# Designing a nanobody against a CENP-V/GFA domain protein

This site mixes hydrophobic strands and aromatic side chains with polar loops, so a binder has to cover nonpolar surface while compensating the polar groups it removes from water. The target is a CENP-V/GFA domain-containing protein from Agaricomycotina, and the binder is a 122-residue nanobody. Every structure and binding effect here is a computational prediction, not a measurement.

Target sequence: MPHQGSCLCGQTKITIASDQQQQLICHCLDCRQTSGSAFATNAIVLQKDVTITGPIKTYESKAATGNIVTRVFCGICGSAISHKSAYFGDKQAVQTGNFADFAKIPFLAEIFIKDRWTGLAPIEGAAQVQANP

Starting nanobody: QWQLVESGGGLVQAGGSLRLSCTASGFTDRILKMGWYRQTAGNEREWVAFITSGGRTNYADSVKGRFTISRDNAKNTVYLQMNSLKPEDTAVYYCAANTLKEGPYPIFDQYWGQGTPVTVSS

Modelled complex:
């Protein structure tokens, strides 16, 4: 079934047309800062399957590798929506916190686990990925 | 190129057991975990169990205590031992593999087998 999500104020809507059976946790600094949390939860989705409507804004930053990362957020309430770069090819990372049904979807992996806060334990059943090469 | 080959499905009476297997071959990306999903006609696929490359397992509540997932790393094969089967376990069971392509940012993909039907008669 498609997934339906919305930002905090309700004005930005997100649809994922494909059935998503997994999501991931990213502990990296960029994900922490853009989510305002100890980590972010993301689904990696084909761009053709994602529809975002509403008053969005974008922010571009440069990853340590030199890649430009475009982050999408609601221009009214600031909710983080997704992020993408040319190196993702035909996919993007969608912030799953905006979707109620993702509460029941299991975690595939935790990435950048070297940055995991000491007060957090590894998620049972999730693959533990140290850092990107 | 890549393959996920399932086997072990069939017809079994309630209370019985089946063992499914799935062999992965031809993957160039690192396999992070493998597992099983199931689907009944007219419904979406639901996850059943998975096992990570490090051996961590997880199960859907509906199968905890009855199903056991395991792996043979030498054969790149995962098994689903299904005990105490119930008619509601009737479904097509799909093997899935989740991969990591390393690079400037990790890219994750999911791949599916052809499915193996399981019928549990009352």
């Amino acid at each position: 079934m498609p997934h339906q999500g919305s930002c905090l104020c309700g004005q930005t809507k997100i649809t994922i047309a494909s059935d998503q059976q997994q999501q991931l946790i990213c502990h990296c600094l960029d994900c922490r800062q853009t989510s305002g949390s100890a980590f972010a939860t993301n689904a990696i989705v084909l761009q053709k399957d994602v529809t975002i409507t509403g008053p969005i804004k974008t922010y571009e930053s440069k990853a340590a590798t030199g890649n430009i990362v475009t982050r999408v957020f609601c221009g009214i309430c600031g909710s983080a929506i997704s992020h993408k770069s040319a190196y993702f090819g035909d996919k993007q990372a969608v912030q799953t916190g905006n979707f109620a049904d993702f509460a029941k979807i299991p975690f595939l992996a935790e990435i950048f686990i070297k940055d995991r806060w000491t007060g957090l334990a590894p998620i049972e059943g999730a693959a533990q990925v140290q850092a990107n090469p | 190129q890549w393959q996920l080959v399932e086997s072990g499905g069939g017809l079994v009476q309630a209370g019985g057991s089946l063992r499914l297997s799935c062999t992965a071959s031809g993957f160039t990306d690192r396999i992070l975990k493998m597992g099983w999903y199931r689907q009944t006609a007219g419904n979406e696929r639901e996850w059943v169990a998975f096992i990570t490359s490090g051996g961590r397992t997880n199960y859907a509540d509906s199968v905890k205590g009855r199903f056991t997932i395991s792996r043979d790393n030498a054969k790149n094969t995962v098994y689903l031992q299904m005990n105490s089967l119930k008619p509601e376990d009737t479904a097509v069971y799909y093997c899935a593999a989740n991969t990591l392509k390393e690079g400037p940012y990790p890219i994750f993909d999911q791949y599916w087998g052809q499915g193996t039907p399981v019928t549990v008669s009352s």

Numbering runs sequentially along each chain and follows no antibody scheme. Each round changes the parent sequence, meaning the best nanobody so far.

## Round 1: L100E and P106L

In the binder's CDR3, Leu100 rests on target Val129, and Pro106 on target Ile111. The L100E/P106L double mutation compromises predicted affinity for the target. No reliable pose emerges. Placing a charge against valine or freeing the proline's backbone could each be responsible.

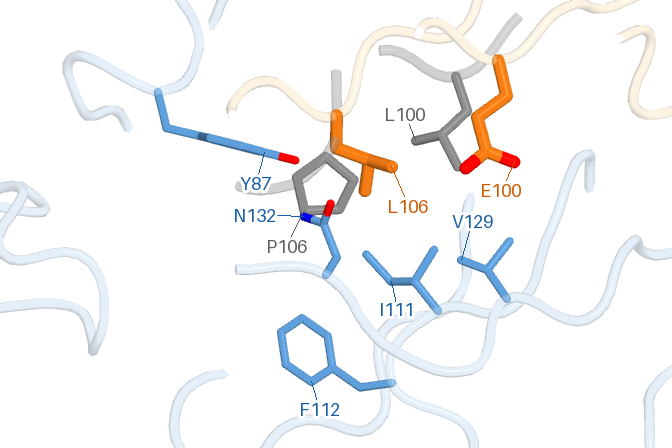
L100E and P106L near target Ile111 and Val129, with old side chains gray, new ones orange and target residues blue. Throughout, dashed lines are the polar contacts of just the one model drawn; some don't hold up in repeat predictions, and the text doesn't count them.

## Round 2: P104V

Pro104 in CDR3 lies against target Thr65 and Tyr87. Variant P104V is modelled as roughly equivalent to the parent sequence, which is retained. The pose shifts, and valine keeps only the Thr65 contact, suggesting that the proline ring is dispensable here.

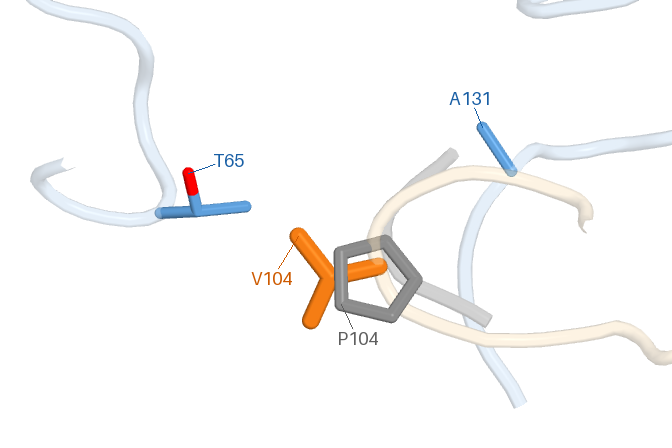
P104V beside target Thr65 and Ala131, with the old binder overlaid on the new pose.

## Round 3: F50K and P104L

Phe50 in CDR2 covers target Pro106 and Gly125, while binder Pro104 meets target Thr65 and Tyr87. Applied together, F50K and P104L are predicted to be detrimental to binding. The variant cannot be placed with confidence. Trading an aromatic face for a charge is a plausible cost, though the leucine may also contribute.

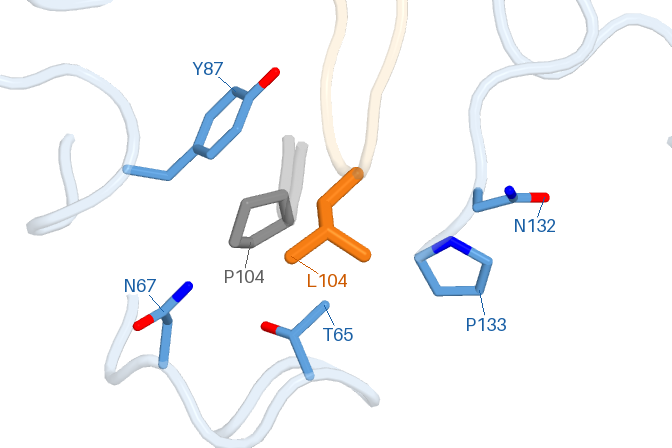
P104L near target Thr65, Asn67 and Tyr87.

## Round 4: N98R and P106Q

CDR3 residues Asn98 and Pro106 touch target Leu108 and Ile111, respectively. Between the parent sequence and the N98R/P106Q variant, the better predicted binder is the parent. The new pose is uncertain, but long polar side chains may be poor partners for these aliphatic residues.

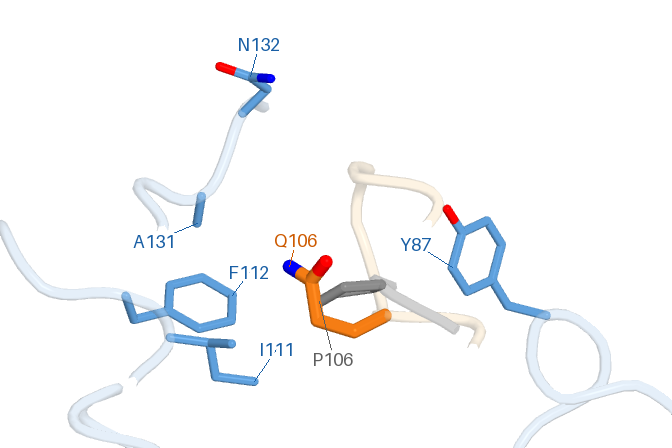
P106Q near target Tyr87, Ile111 and Phe112.

## Round 5: R56H

Arg56 in CDR2 only grazes the target stretch from Pro122 to Gln128. The R56H mutation leaves predicted affinity about the same and is not kept. Histidine settles against target Glu124 and Gly125, a gain perhaps offset by hydrogen bonds lost elsewhere.

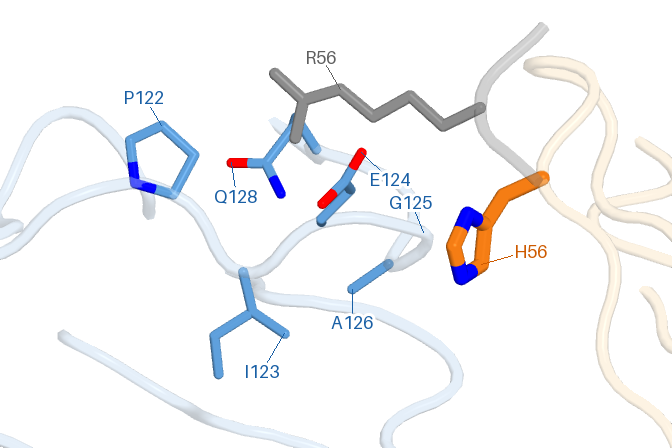
R56H alongside target Glu124, Gly125 and Ala126.

## Round 6: T52R

Thr52 in CDR2 makes faint contact with target Gly125, Ala126 and Ala127. Variant T52R is modelled as a greatly improved binder and becomes the parent sequence.

The arginine itself only skims target Pro106, Phe107 and Gly125, but the pose moves. Binder Lys33 switches its hydrogen bond from the backbone of target Phe107 to that of Gln21. Framework Trp47 gains a backbone hydrogen bond to target Asp19 and leans on Gln21. The benefit may therefore come from reseating the nanobody.

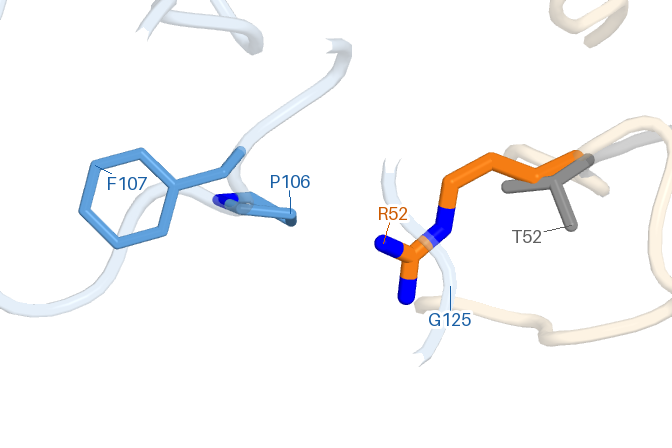
T52R near target Pro106, Phe107 and Gly125, with the old binder overlaid on the new pose.

## Round 7: Y105L

Tyr105 in CDR3 sits among target Tyr87, Phe88 and Phe112, with a backbone hydrogen bond to Tyr87. In this binder, Y105L is predicted to be strongly detrimental to binding. Leucine keeps the hydrogen bond and two aromatic partners but loses Phe88, while binder Ile107 picks up target Tyr87. In this setting, the smaller side chain probably fills the aromatic cluster less well.

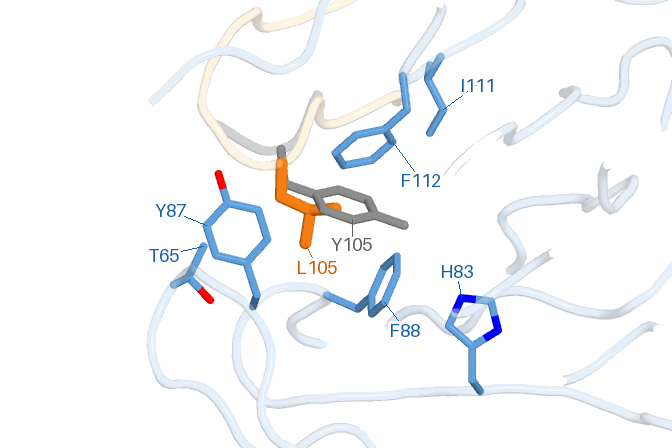
Y105L among target Tyr87, Phe88 and Phe112.

## Round 8: L32K and N98R

Leu32 in CDR1 lies on target Leu108 and Ala127, and binder Asn98 brushes target Gln22 and Leu108. Of the parent sequence and the L32K/N98R variant, the parent is expected to bind far better. No dependable pose results. Two new positive charges near target Leu108 could be costly to bury, though their effects cannot be separated.

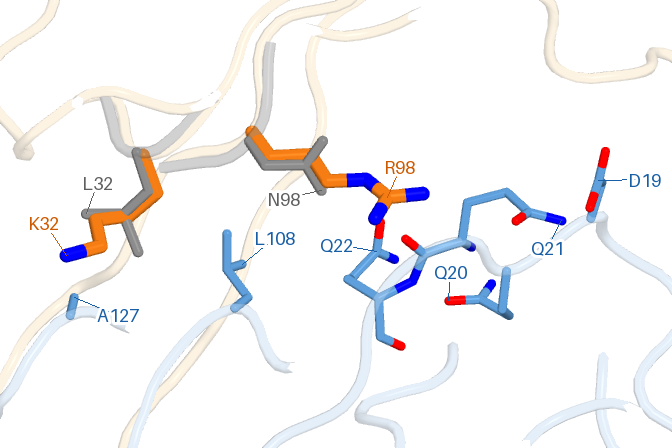
L32K and N98R near target Gln22, Leu108 and Ala127, with the variant overlaid on the earlier pose.

## Round 9: K33Q and Y105L

Lys33 in CDR1 hydrogen-bonds to target Gln22 and the Gln21 backbone, and touches Leu108. Binder Tyr105 occupies the target's aromatic cluster. The K33Q/Y105L double mutation boosts predicted affinity, and both changes enter the parent sequence.

Glutamine keeps the contacts with target Gln22 and Leu108, and leucine now reaches all three rings, including target Phe88. Binder Arg52 gains contact with target Leu108 and a hydrogen bond to the Gly125 backbone. Only K33Q distinguishes this variant from that of round 7, so it accounts for the recovery when leucine is present. The shorter, neutral side chain may let Arg52 settle closer without a neighbouring positive charge.

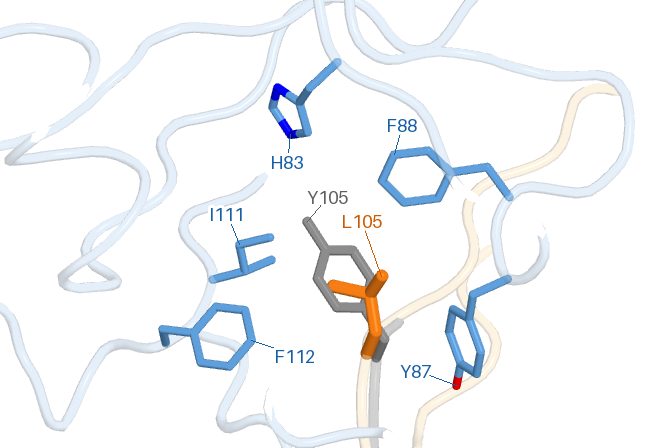
Y105L with target His83, Tyr87, Phe88 and Phe112.

## Round 10: G103Y and P106Y

In CDR3, Gly103 shares a backbone-to-backbone hydrogen bond with target Asn132, and Pro106 nestles against target Ile111, Val129 and Ala131. Variant G103Y/P106Y is modelled as a severely compromised binder. Tyr103 finds no lasting partner. Tyr106 reaches target Tyr87, Ile111 and Phe112, but binder Leu105 loses target Phe88 and Phe112. The added bulk probably distorts a closely fitted loop.

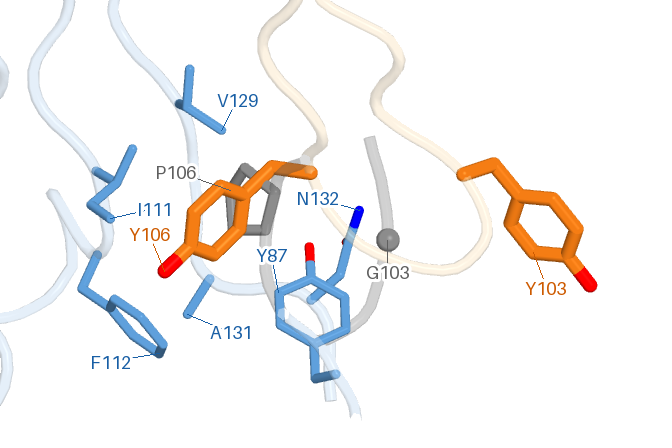
G103Y and P106Y near target Ile111, Phe112 and Asn132.

## Round 11: R52Y and R56W

In CDR2, Arg52 hydrogen-bonds to the backbones of target Phe107 and Gly125 and rests on Leu108. Binder Arg56 hardly meets target Glu124 and Gly125. Together, R52Y and R56W are predicted to be highly detrimental to binding. Both rings lie against target Pro106 and Gly125, but the hydrogen bonds from position 52 disappear, as does that from binder Gln33 to target Gln22. Extra nonpolar contact apparently cannot replace them.

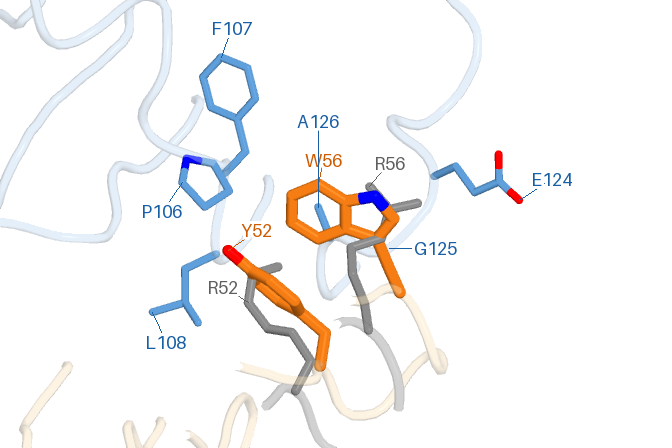
R52Y and R56W beside target Pro106, Phe107, Leu108 and Gly125.

## Round 12: Q110L

Gln110 in CDR3 makes only marginal contact with target Gln22. The parent sequence is predicted to bind better than the Q110L variant. Leucine has no steady target partner, and the contacts do not explain the loss.

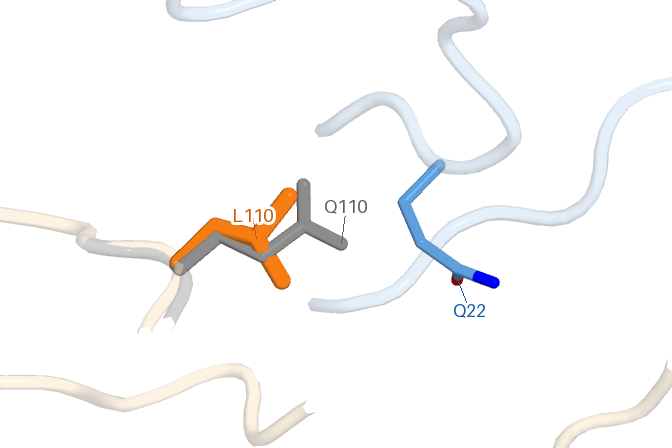
Q110L near target Gln22.

## Round 13: L100Y

Leu100 in CDR3 rests on target Val129. The L100Y mutation sharply reduces predicted affinity. Tyrosine still touches Val129, and binder Pro104 gains target Thr65, so the contacts offer no clear cause. A flat ring may fit less well than a branched aliphatic chain.

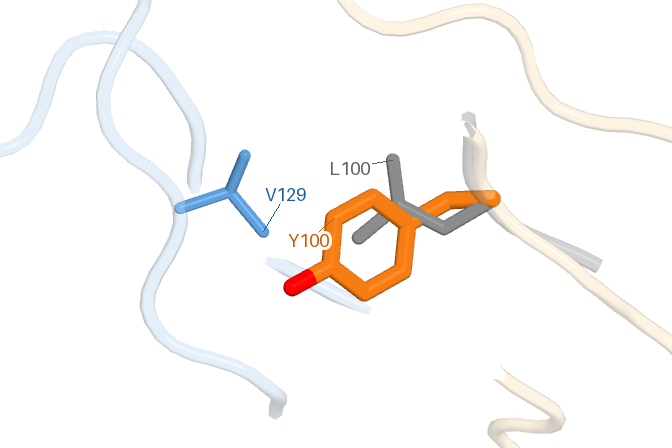
L100Y beside target Val129.

## Round 14: L32F and E102D

Leu32 in CDR1 covers target Leu108 and Ala127, while Glu102 in CDR3 has no persistent contact. Variant L32F/E102D is modelled as a much poorer binder. Its placement is uncertain. Crowding by phenylalanine is plausible, but an effect of aspartate on the loop cannot be excluded.

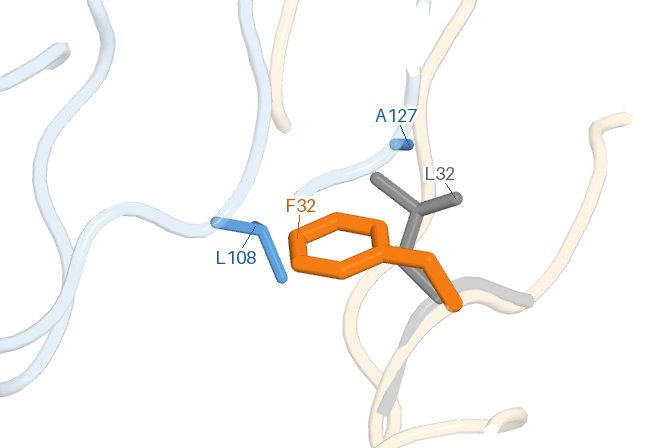
L32F near target Leu108 and Ala127, with the variant overlaid on the earlier pose.

## Round 15: R52T and L105Y

These changes restore two starting residues. In the parent sequence, Arg52 bridges the backbones of target Phe107 and Gly125, and binder Leu105 sits in the aromatic cluster. The R52T/L105Y pair is predicted to be very harmful to binding.

Threonine scarcely reaches target Gly125, and framework Tyr37 and Trp47 lose their hydrogen bonds to target Asp19. Tyrosine touches all three rings and hydrogen-bonds to target His83. Losing the arginine thus seems the likelier cause, although this round does not isolate it.

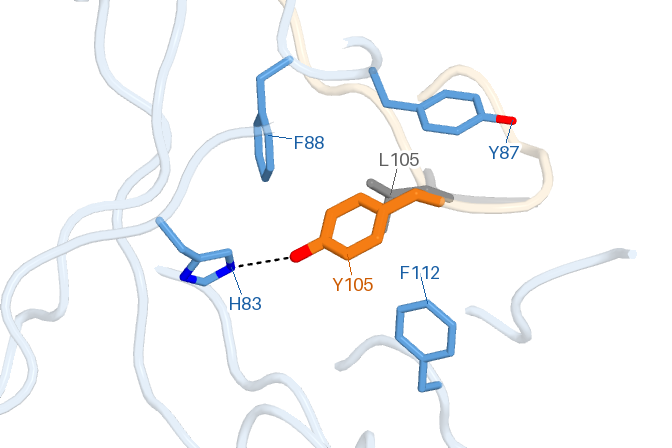
L105Y among target His83, Tyr87, Phe88 and Phe112.

## The resulting design

The best design comes from round 9. It carries K33Q, T52R and Y105L, has a confidently modelled interface, and is predicted to bind far better than the starting nanobody.

Final sequence: QWQLVESGGGLVQAGGSLRLSCTASGFTDRILQMGWYRQTAGNEREWVAFIRSGGRTNYADSVKGRFTISRDNAKNTVYLQMNSLKPEDTAVYYCAANTLKEGPLPIFDQYWGQGTPVTVSS

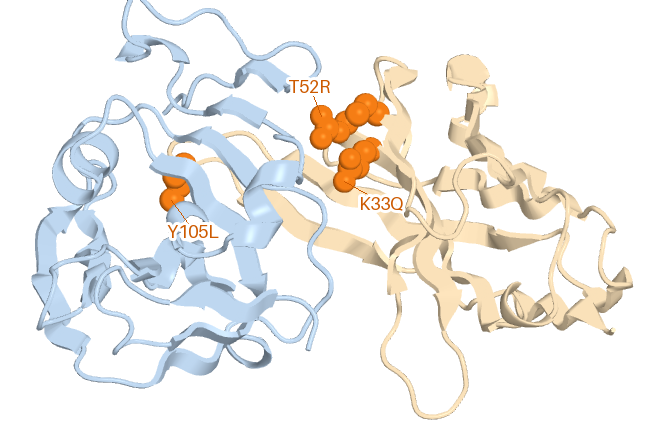
The final complex, with the target pale blue, the binder pale orange and the side chains that differ from the start as orange spheres.

## What the target wants from a binder

The predictions favor a closely fitted, hydrophobic CDR3. Binder Leu100 covers target Val129, binder Pro106 meets target Ile111, Val129 and Ala131, and binder Leu105 fills the target's Tyr87, Phe88 and Phe112 cluster. Binder Phe108 lies on target Leu24, Ala109 and Ile111, and binder Asp109 forms a salt bridge with target Lys91, though neither position is varied here.

Outside CDR3, they favor arginine at binder position 52, where it can donate hydrogen bonds to the target backbone. Neutral glutamine at 33 goes with leucine at 105, which fares badly when lysine remains at 33. Binder Leu32 covers target Leu108 and Ala127, while binder Tyr37, Trp47 and Phe50 hold the target loop containing Asp19 and Gln21.

The predictions disfavor L100Y and Q110L. With less certainty, because the changes come in pairs, they also disfavor new charges at binder positions 32, 50, 98 and 100, bulky rings at 32 and 103, and replacement of binder Arg52 or Pro106. Added contact alone does not ensure better predicted binding, particularly when it displaces hydrogen bonds.